# Shaping a nanobody against a HicB family protein

The target is a HicB family protein from an unclassified Bosea, or possibly one domain of it.

Target sequence: MQFVAVIEKEPRSLYGGWFPDVPGAISVGTTLDECVASARSSLLAWAVDALAQGERLPSARALQEIQADRDVKAARKRGAVFVAVPLKLWG

Starting nanobody, numbered sequentially along its chain: QVQLQESGGGLVQAGGSLRLSCAASGTDFSLLYMGWYRQAPGKEREFVAAIMWSGRTFYADSVKGRFTISRDNAKNTVYLQMNSLKPEDTAVYYCAVIRGNIITGRGTDYWGQGTQVTVSS

Modelled complex:
Amino acid sequence: MQFVAVIEKEPRSLYGGWFPDVPGAISVGTTLDECVASARSSLLAWAVDALAQGERLPSARALQEIQADRDVKAARKRGAVFVAVPLKLWG
Amino acid sequence: QVQLQESGGGLVQAGGSLRLSCAASGTDFSLLYMGWYRQAPGKEREFVAAIMWSGRTFYADSVKGRFTISRDNAKNTVYLQMNSLKPEDTAVYYCAVIRGNIITGRGTDYWGQGTQVTVSS
Repeated sequence: MQFVAVIEKEPRSLYGGWFPDVPGAISVGTTLDECVASARSSLLAWAVDALAQGERLPSARALQEIQADRDVKAARKRGAVFVAVPLKLWG
Repeated sequence: QVQLQESGGGLVQAGGSLRLSCAASGTDFSLLYMGWYRQAPGKEREFVAAIMWSGRTFYADSVKGRFTISRDNAKNTVYLQMNSLKPEDTAVYYCAVIRGNIITGRGTDYWGQGTQVTVSS
């Protein structure tokens, strides 16, 4: 299962990420690679917390579906990078 | 280091309004995700609202429709307009620079000192 992260570069040299399908999870890094690693960790922590509370995980939309979202279109115009982030709970 | 200066708290009657401000200053910080949390006596700190650098906003269900978060990126300042205040909104309100999870506050590195909001019936 993979969730798409939207990663943007903050003008002061930091990268910040968010997930269209995971509203609480965010990431920060001084490089793109660090921001992606942060995104992977935030996604896992969110999923562990959600399952521990008896919640079902939301569906992960494909990049093509996500690009219809207003906020995703705006990020794309600003030059955002899109990364498929795997969620591996076991296995 | 980041310093967060909150202002705008006070005493207000139920149904009233307040506007909180949080100015961020310092070096070596990310302003991508800023927000507000609150803590009432004897309760855990809870999420209120957050805003991204890009303008995207997030709200706790208990404040949706009543509170509006906004930011001025040029001033590194975040605002919380609180309308239709209820006694249940009474708490110390903390500004934060958020790095991990907006809803839980996990990974938050910088917190303000807090500003008291008291809503009387």

Every structure and binding outcome here is predicted from modelled complexes rather than measured.

## 1. R56F and R106D

The binder's Arg56, in CDR2, lies against target Trp18 and forms a salt bridge with target Asp71, while its Arg106, in CDR3, pairs with target Asp49. Could R56F with R106D boost binding?

No, predicted binding falls, and the starting design stays. The mutant has no reliable pose, but both mutations remove a positive charge facing an aspartate, which is a plausible cost.

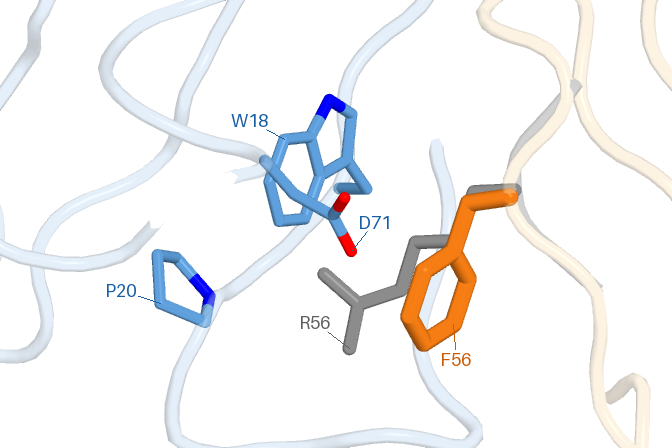
R56F laid onto the earlier design's pose near target Trp18 and Asp71, with the old side chain gray, the new one orange and target residues blue. In every panel, a dashed line is a polar contact in that particular model; the description keeps to bonds found in a majority of the models.

## 2. Y33E and I103Y

In CDR1, binder Tyr33 hydrogen-bonds to the backbone of target Gly17 and rests on target Ile26 and Val28. Binder Ile103 grazes target Gly24. Do Y33E and I103Y make a better, worse or equivalent binder?

A far worse one, by prediction. No trustworthy pose emerges, though replacing an aromatic ring with a charge beside nonpolar residues is the likelier problem.

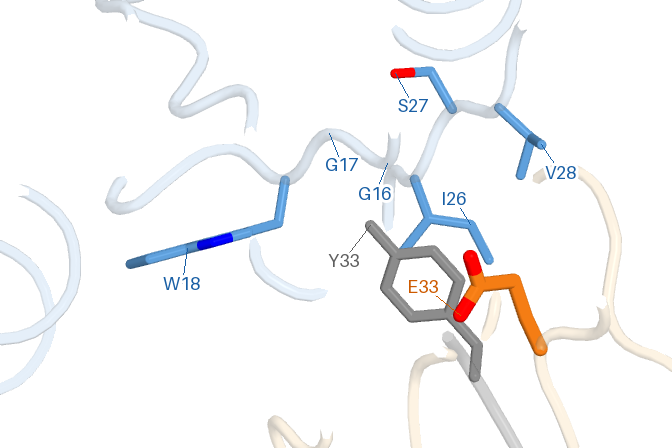
Y33E beside target Gly17, Ile26 and Val28.

## 3. S54D and N101S

Binder Ser54 brushes target Glu8 and Arg78, and binder Asn101 brushes target Gly24 and Trp46. What is the effect of S54D with N101S?

Negative, the prediction says. The mutant cannot be placed with confidence, and such faint original contacts do not explain the loss.

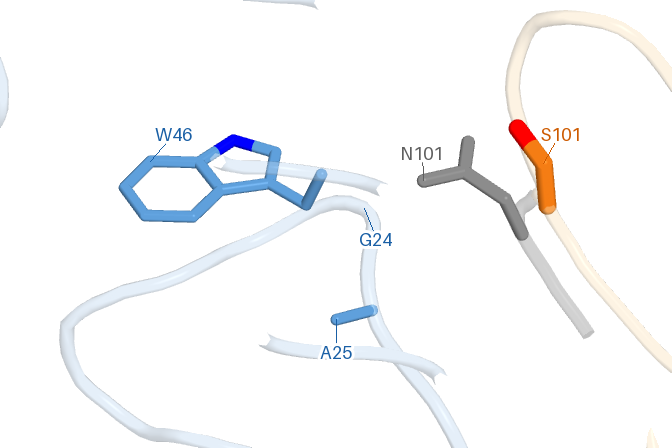
N101S laid onto the earlier design's pose near target Gly24 and Trp46.

## 4. S30I and M52F

Binder Ser30 sits against target Leu14, and binder Met52 against target Trp18. Should we expect S30I and M52F to leave binding intact, or change it?

They change predicted binding for the better, making this the best design so far. Ile30 lies against target Arg12, their backbones hydrogen-bonded, while Phe52 meets target Trp18 and Ile26. The binder also gains hydrogen bonds from Asp28 and Tyr33 to target Arg12 and Ser27, respectively. Bulky nonpolar side chains may fit here more snugly, but neither mutation can be credited alone.

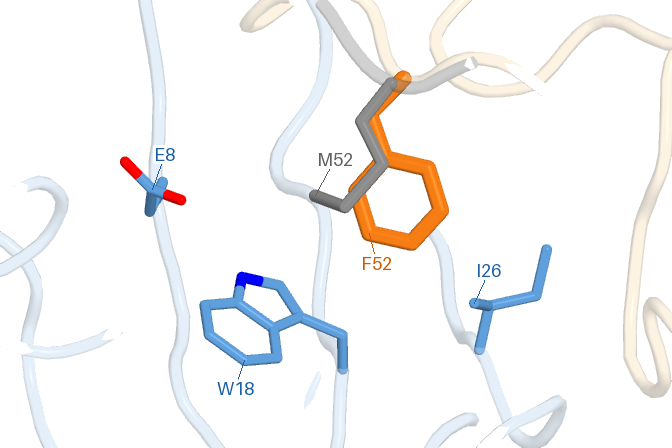
M52F among target Glu8, Trp18 and Ile26.

## 5. I30E, W53R and R99Y

Binder Ile30 holds target Arg12, binder Trp53 covers target Glu8, Glu10 and Gly16, and binder Arg99 leans on target Val28. Could I30E, W53R and R99Y strengthen binding?

No, predicted binding drops sharply, with no dependable pose. The new charges look complementary to their neighbours, but perhaps cannot replace the packing of the old side chains.

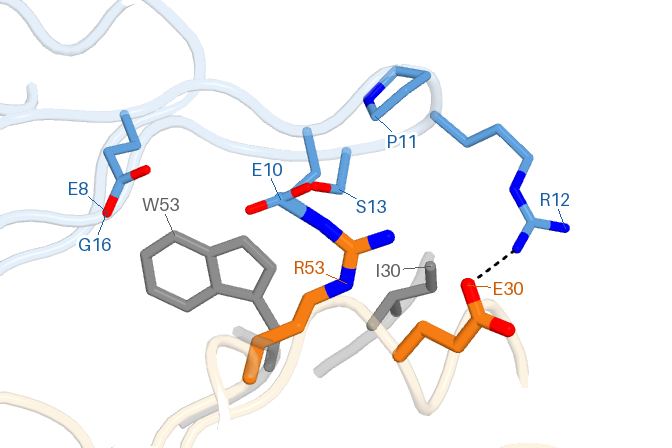
W53R and I30E near target Glu8, Glu10 and Arg12.

## 6. L32P and F58Y

Binder Leu32 contacts target Leu14 and Val28, while binder Phe58 has no lasting contact. How should we rate L32P with F58Y: better, worse or equivalent?

Far better in the prediction, and both are carried forward. Pro32 keeps those contacts and adds target Gly16, Tyr58 skims target Trp18, Pro23 and Ile26, and binder Ile30 gains contacts with target Ser13 and Leu14. Proline restricts the backbone and may hold CDR1 in a suitable shape, although the two mutations are not separated.

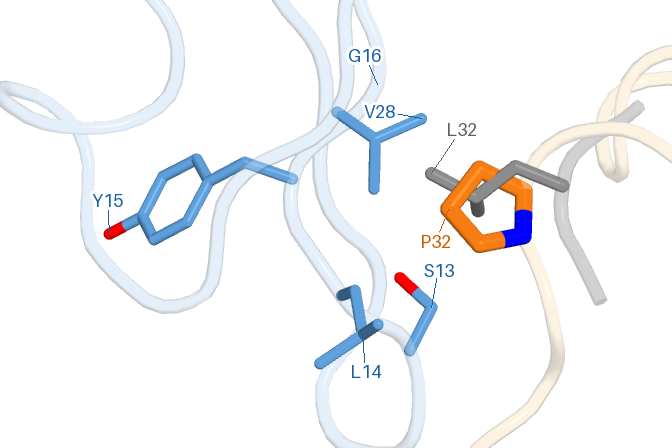
L32P beside target Leu14, Gly16 and Val28.

## 7. I103N and R106K

Binder Ile103 still grazes target Gly24, and binder Arg106 pairs with target Asp49. What effect do I103N and R106K have?

A neutral one, as computed, so neither is kept. Lys106 preserves the charge and the salt bridge, and Asn103 lightly touches target Gly24 and Trp46. Binder Asn101 now meets target Trp46 and hydrogen-bonds to Asp49, without evident net benefit.

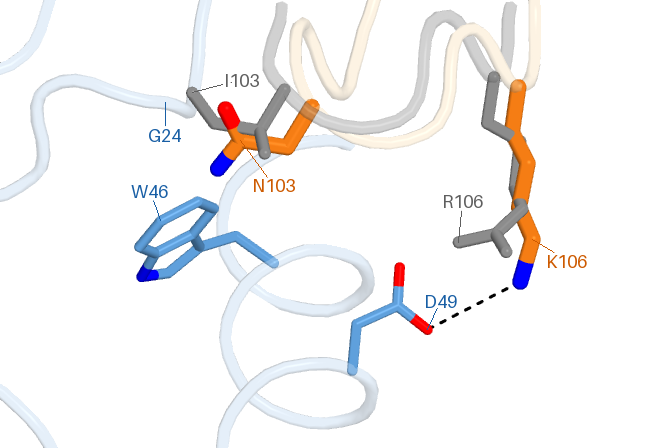
R106K and I103N near target Gly24, Trp46 and Asp49.

## 8. L31I, I103N and T108A

The binder's Leu31 and Thr108 make no persistent contact, and its Ile103 just reaches target Gly24. Will L31I, I103N and T108A leave binding as it is?

No, they improve predicted binding, and this becomes the best design so far. Ile31 grazes target Ser13, Ala108 stays out of contact, and binder Asn101 again engages target Trp46 and Asp49. That shift seems to follow I103N, but it brought no gain in mutant 7, so contacts alone do not explain the improvement.

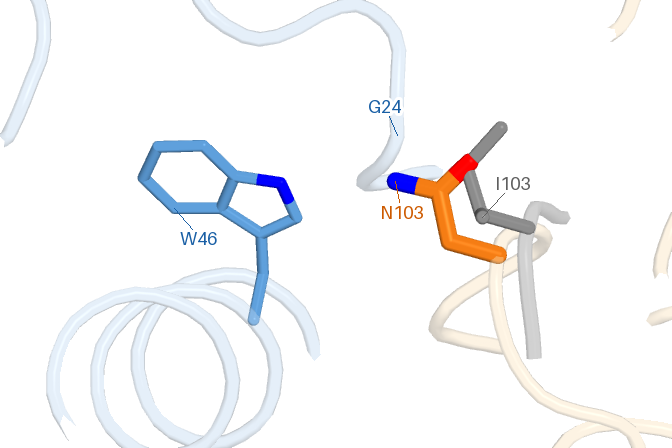
I103N beside target Gly24 and Trp46.

## 9. I30S, P32L and N103V

Binder Ile30 grips target Arg12 and Ser13, binder Pro32 rests on target Leu14 and Val28, and binder Asn103 skims target Gly24 and Trp46. Could I30S, P32L and N103V improve binding?

No, it is predicted to weaken greatly. Ser30 still forms hydrogen bonds but loses the packing, Leu32 adds target Glu10, and Val103 only grazes Gly24. Binder Phe29 and Asn101 lose packing too, suggesting that both loops sit less well.

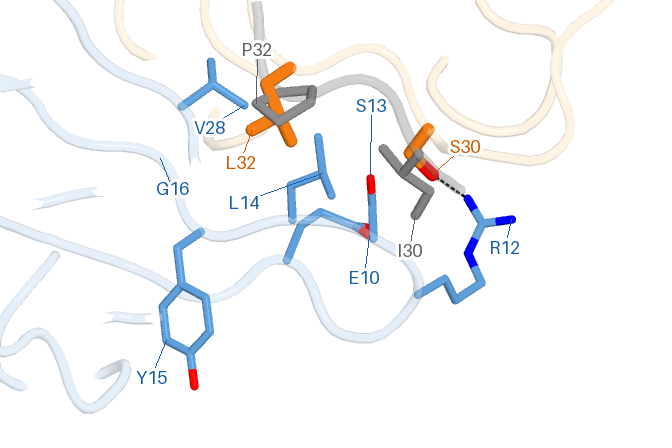
P32L and I30S near target Arg12, Ser13, Leu14 and Val28.

## 10. R99S and T104S

Binder Arg99 now only brushes the target around Val28 and Ser38, and binder Thr104 just reaches target Asp49. Is the R99S and T104S mutant better, worse or equivalent?

About equivalent by prediction, and it is not kept. Ser99 settles against Val28, and Ser104 remains marginal. Neither old side chain appears to contribute much.

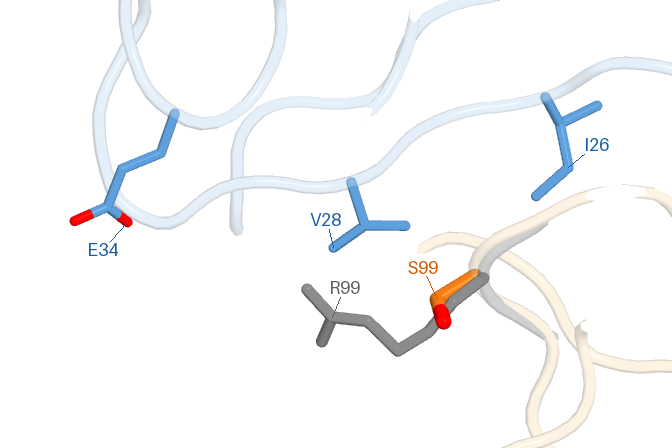
R99S near target Ile26 and Val28.

## 11. D28S and F52L

Binder Asp28 grazes target Arg12, while binder Phe52 fits against target Glu8, Gly16 and Trp18. What do D28S and F52L do to binding?

The predicted effect is strongly negative. Ser28 still grazes Arg12, but Leu52 hardly reaches the ring's former partners. Lost aromatic packing is the likelier cause, though removing a negative charge near Arg12 may also matter.

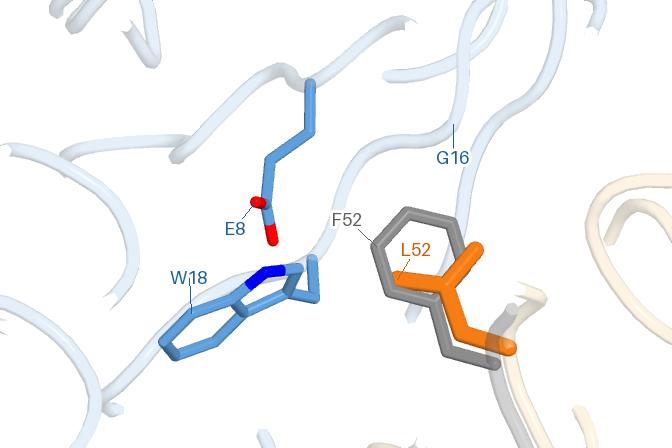
F52L among target Glu8, Gly16 and Trp18.

## 12. R99S and R106K

Binder Arg99 lies loosely near target Val28 and Ser38, and binder Arg106 bridges to target Asp49. Should R99S with R106K preserve binding or alter it?

Predicted binding stays about intact, and the best design so far is unchanged. Ser99 contacts Val28 and makes a backbone hydrogen bond to Ser38, while Lys106 loses the salt bridge. That bridge may be dispensable here, or offset by the new contacts.

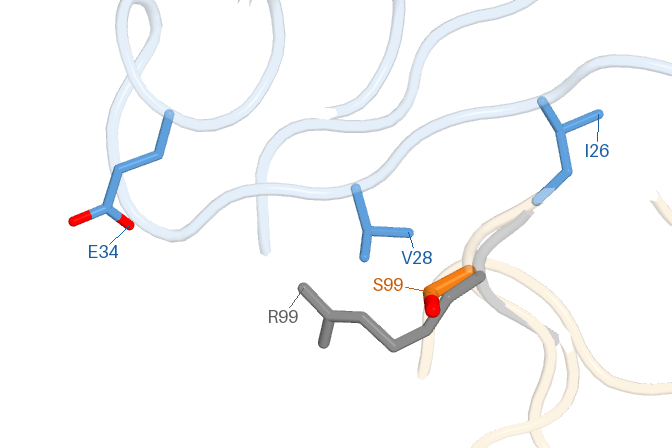
R99S with target Ile26, Val28 and Glu34.

## 13. T104S and G105P

In the binder's CDR3, Thr104 skims target Asp49 and Gly105 has no stable contact. Could T104S and G105P boost binding?

Yes, predicted binding improves, giving a new best design so far. Neither position gains contacts, but binder Asn101 adds target Ser42 and Ala45, and binder Tyr58 settles on target Ile26, even as the binder's Arg106 loses its salt bridge. Proline may stiffen the loop usefully, since T104S brought no gain alongside R99S, but G105P is never tested alone.

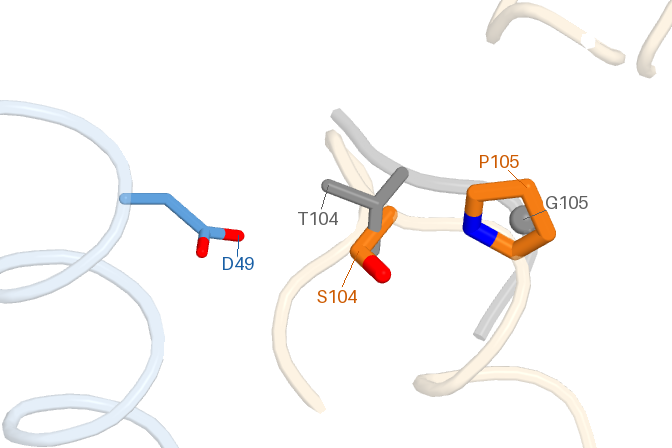
T104S and G105P near target Asp49.

## 14. F29W, W53N and Y58K

Binder Phe29 lies on target Ser13 and Leu14, binder Trp53 spans target Glu8 through Glu10, and binder Tyr58 covers target Pro23 and Ile26. Are F29W, W53N and Y58K together better, worse or equivalent?

Far worse, as modelled. Trp29 adds target Arg12, but Asn53 retains only Glu10 while hydrogen-bonding to Ser13, and Lys58 loses Ile26. Binder Phe52 also loses contacts, so a thinner aromatic surface on CDR2 may be responsible.

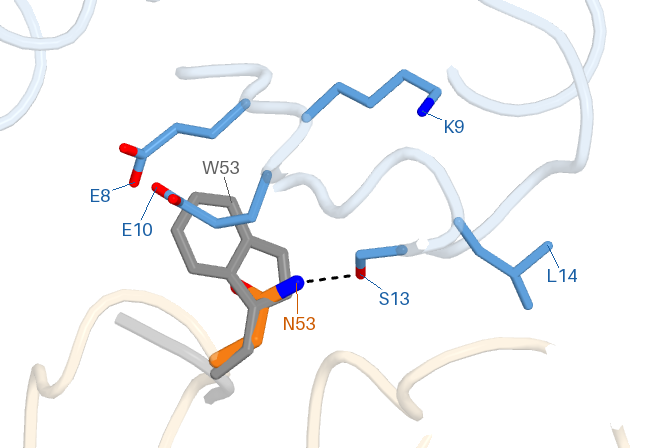
W53N near target Glu8, Lys9, Glu10 and Ser13.

## 15. I30S and P32L

Binder Ile30 lies along target Arg12 and Ser13, and binder Pro32 against target Leu14 and Val28. What is the effect of I30S and P32L on their own?

Strongly negative, in the prediction. Ser30 keeps only a backbone hydrogen bond to Ser13. Leu32 retains proline's partners, yet binder Phe52, Trp53 and Tyr58 each lose some packing. This CDR1 pair may therefore help seat CDR2 as well.

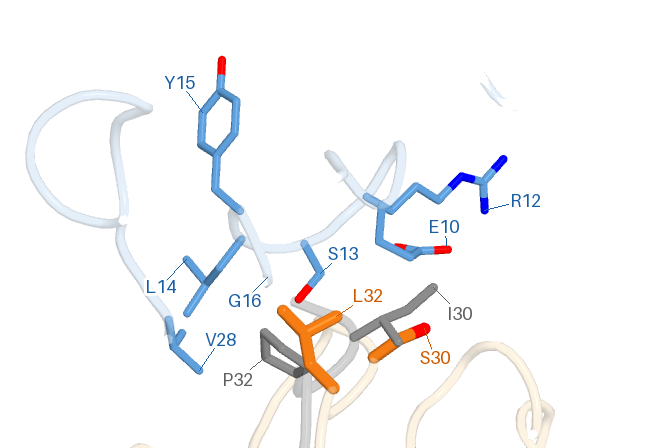
P32L and I30S beside target Arg12, Ser13, Leu14 and Val28.

## 16. I30S and Y58F

Binder Ile30 engages target Arg12 and Ser13, and binder Tyr58 meets target Pro23 and Ile26. Would I30S with Y58F leave binding intact, or change it?

Predicted binding changes greatly for the worse. Phe58 keeps both partners, whereas Ser30 loses the packing against Arg12 and the hydrogen bond to Ser13. This points toward position 30, without excluding a role for the tyrosine hydroxyl.

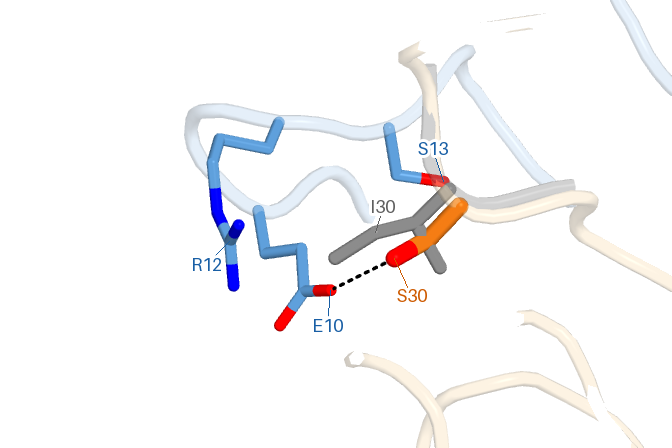
I30S near target Glu10, Arg12 and Ser13.

## 17. F52H and N103H

Binder Phe52 nestles against target Glu8, Gly16 and Trp18, and binder Asn103 brushes target Gly24 and Trp46. Could F52H and N103H tighten binding?

No, it is predicted to be far weaker. His52 only grazes Glu8, and His103 stays peripheral. Together with mutant 11, this suggests that position 52 needs a ring that is both large and nonpolar.

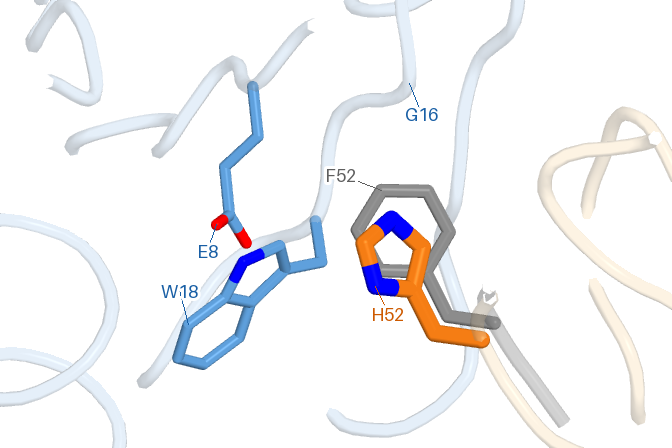
F52H among target Glu8, Gly16 and Trp18.

## 18. Y58N and R99I

Binder Tyr58 rests on target Pro23 and Ile26, and binder Arg99 on target Val28. Do Y58N and R99I give a better, worse or equivalent binder?

A roughly equivalent one, by prediction, so neither is kept. Asn58 trades packing for a hydrogen bond to the backbone of Pro23, and Ile99 keeps Val28. A ring at position 58 seems replaceable, perhaps because that bond compensates.

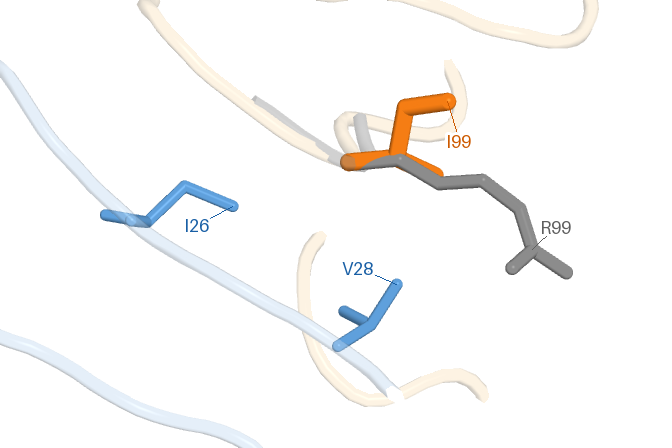
R99I beside target Ile26 and Val28.

## 19. P32L, Y58F and R99T

Binder Pro32 touches target Leu14 and Val28, binder Tyr58 touches target Pro23 and Ile26, and binder Arg99 also meets Val28. What is the effect of P32L, Y58F and R99T?

Strongly negative, as computed. Leu32 shifts from Val28 to target Ser13, Phe58 loses Ile26, and Thr99 keeps Val28. The unchanged binder Ile30 loses its packing against target Arg12 and Ser13, which fits the idea that proline positions CDR1, although the other mutations may contribute.

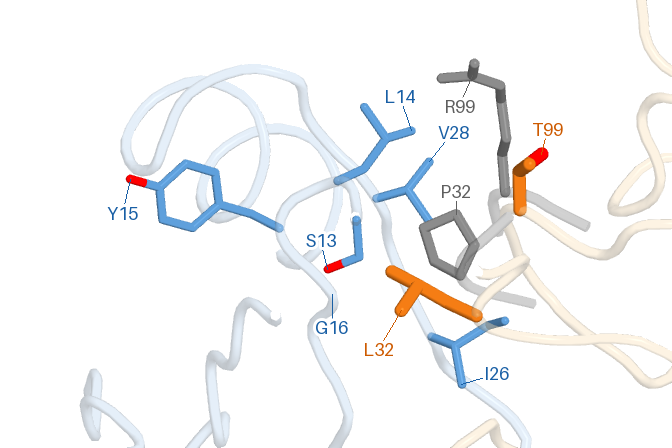
P32L and R99T near target Ser13, Leu14 and Val28.

## What the target wants from a binder

The best design overall is mutant 13, predicted to bind far better than the start and with a confidently modelled interface. It carries S30I, L31I, L32P, M52F, F58Y, I103N, T104S, G105P and T108A.

Final sequence: QVQLQESGGGLVQAGGSLRLSCAASGTDFIIPYMGWYRQAPGKEREFVAAIFWSGRTYYADSVKGRFTISRDNAKNTVYLQMNSLKPEDTAVYYCAVIRGNINSPRGADYWGQGTQVTVSS

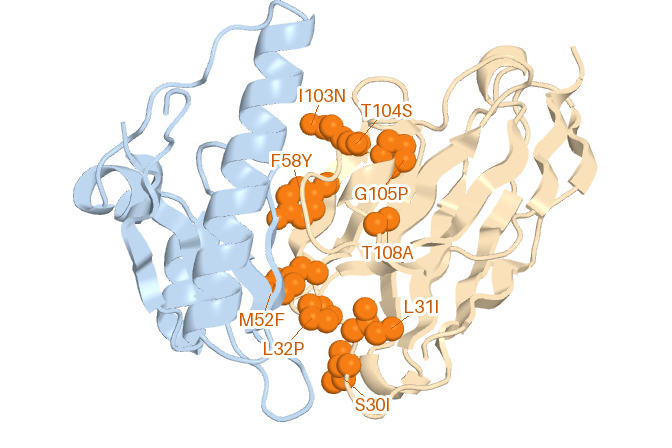
The whole final complex, with the target pale blue, the binder pale orange and side chains that differ from the start as orange spheres.

Because the mutations come in groups, preferences at single positions are inferences. In the binder's CDR1, the predictions favor a branched nonpolar Ile30 against target Arg12 and Ser13, a rigid Pro32 against target Leu14 and Val28, and Tyr33 hydrogen-bonded to the backbone of target Gly17.

In CDR2, they favor aromatic surface, with Phe52 on target Glu8, Gly16 and Trp18 and Trp53 along target Glu8 through Glu10, plus a positive Arg56 facing target Asp71. Position 58 accepts tyrosine or asparagine, both able to form hydrogen bonds.

In CDR3, they favor the combination of Asn103, Ser104 and Pro105, with which Asn101 reaches the target helix bearing Trp46 and Asp49. Binder Ile98 and Ile102 cover target Ile26 but are never varied, while position 99 tolerates serine or isoleucine.

The predictions argue against serine at binder position 30, leucine at 32, leucine or histidine at 52, and replacing Trp53. Acidic residues at 30 or 33, a return to phenylalanine at 58, and removing the positive charges at both 56 and 106 also appear only in mutants predicted to bind less well.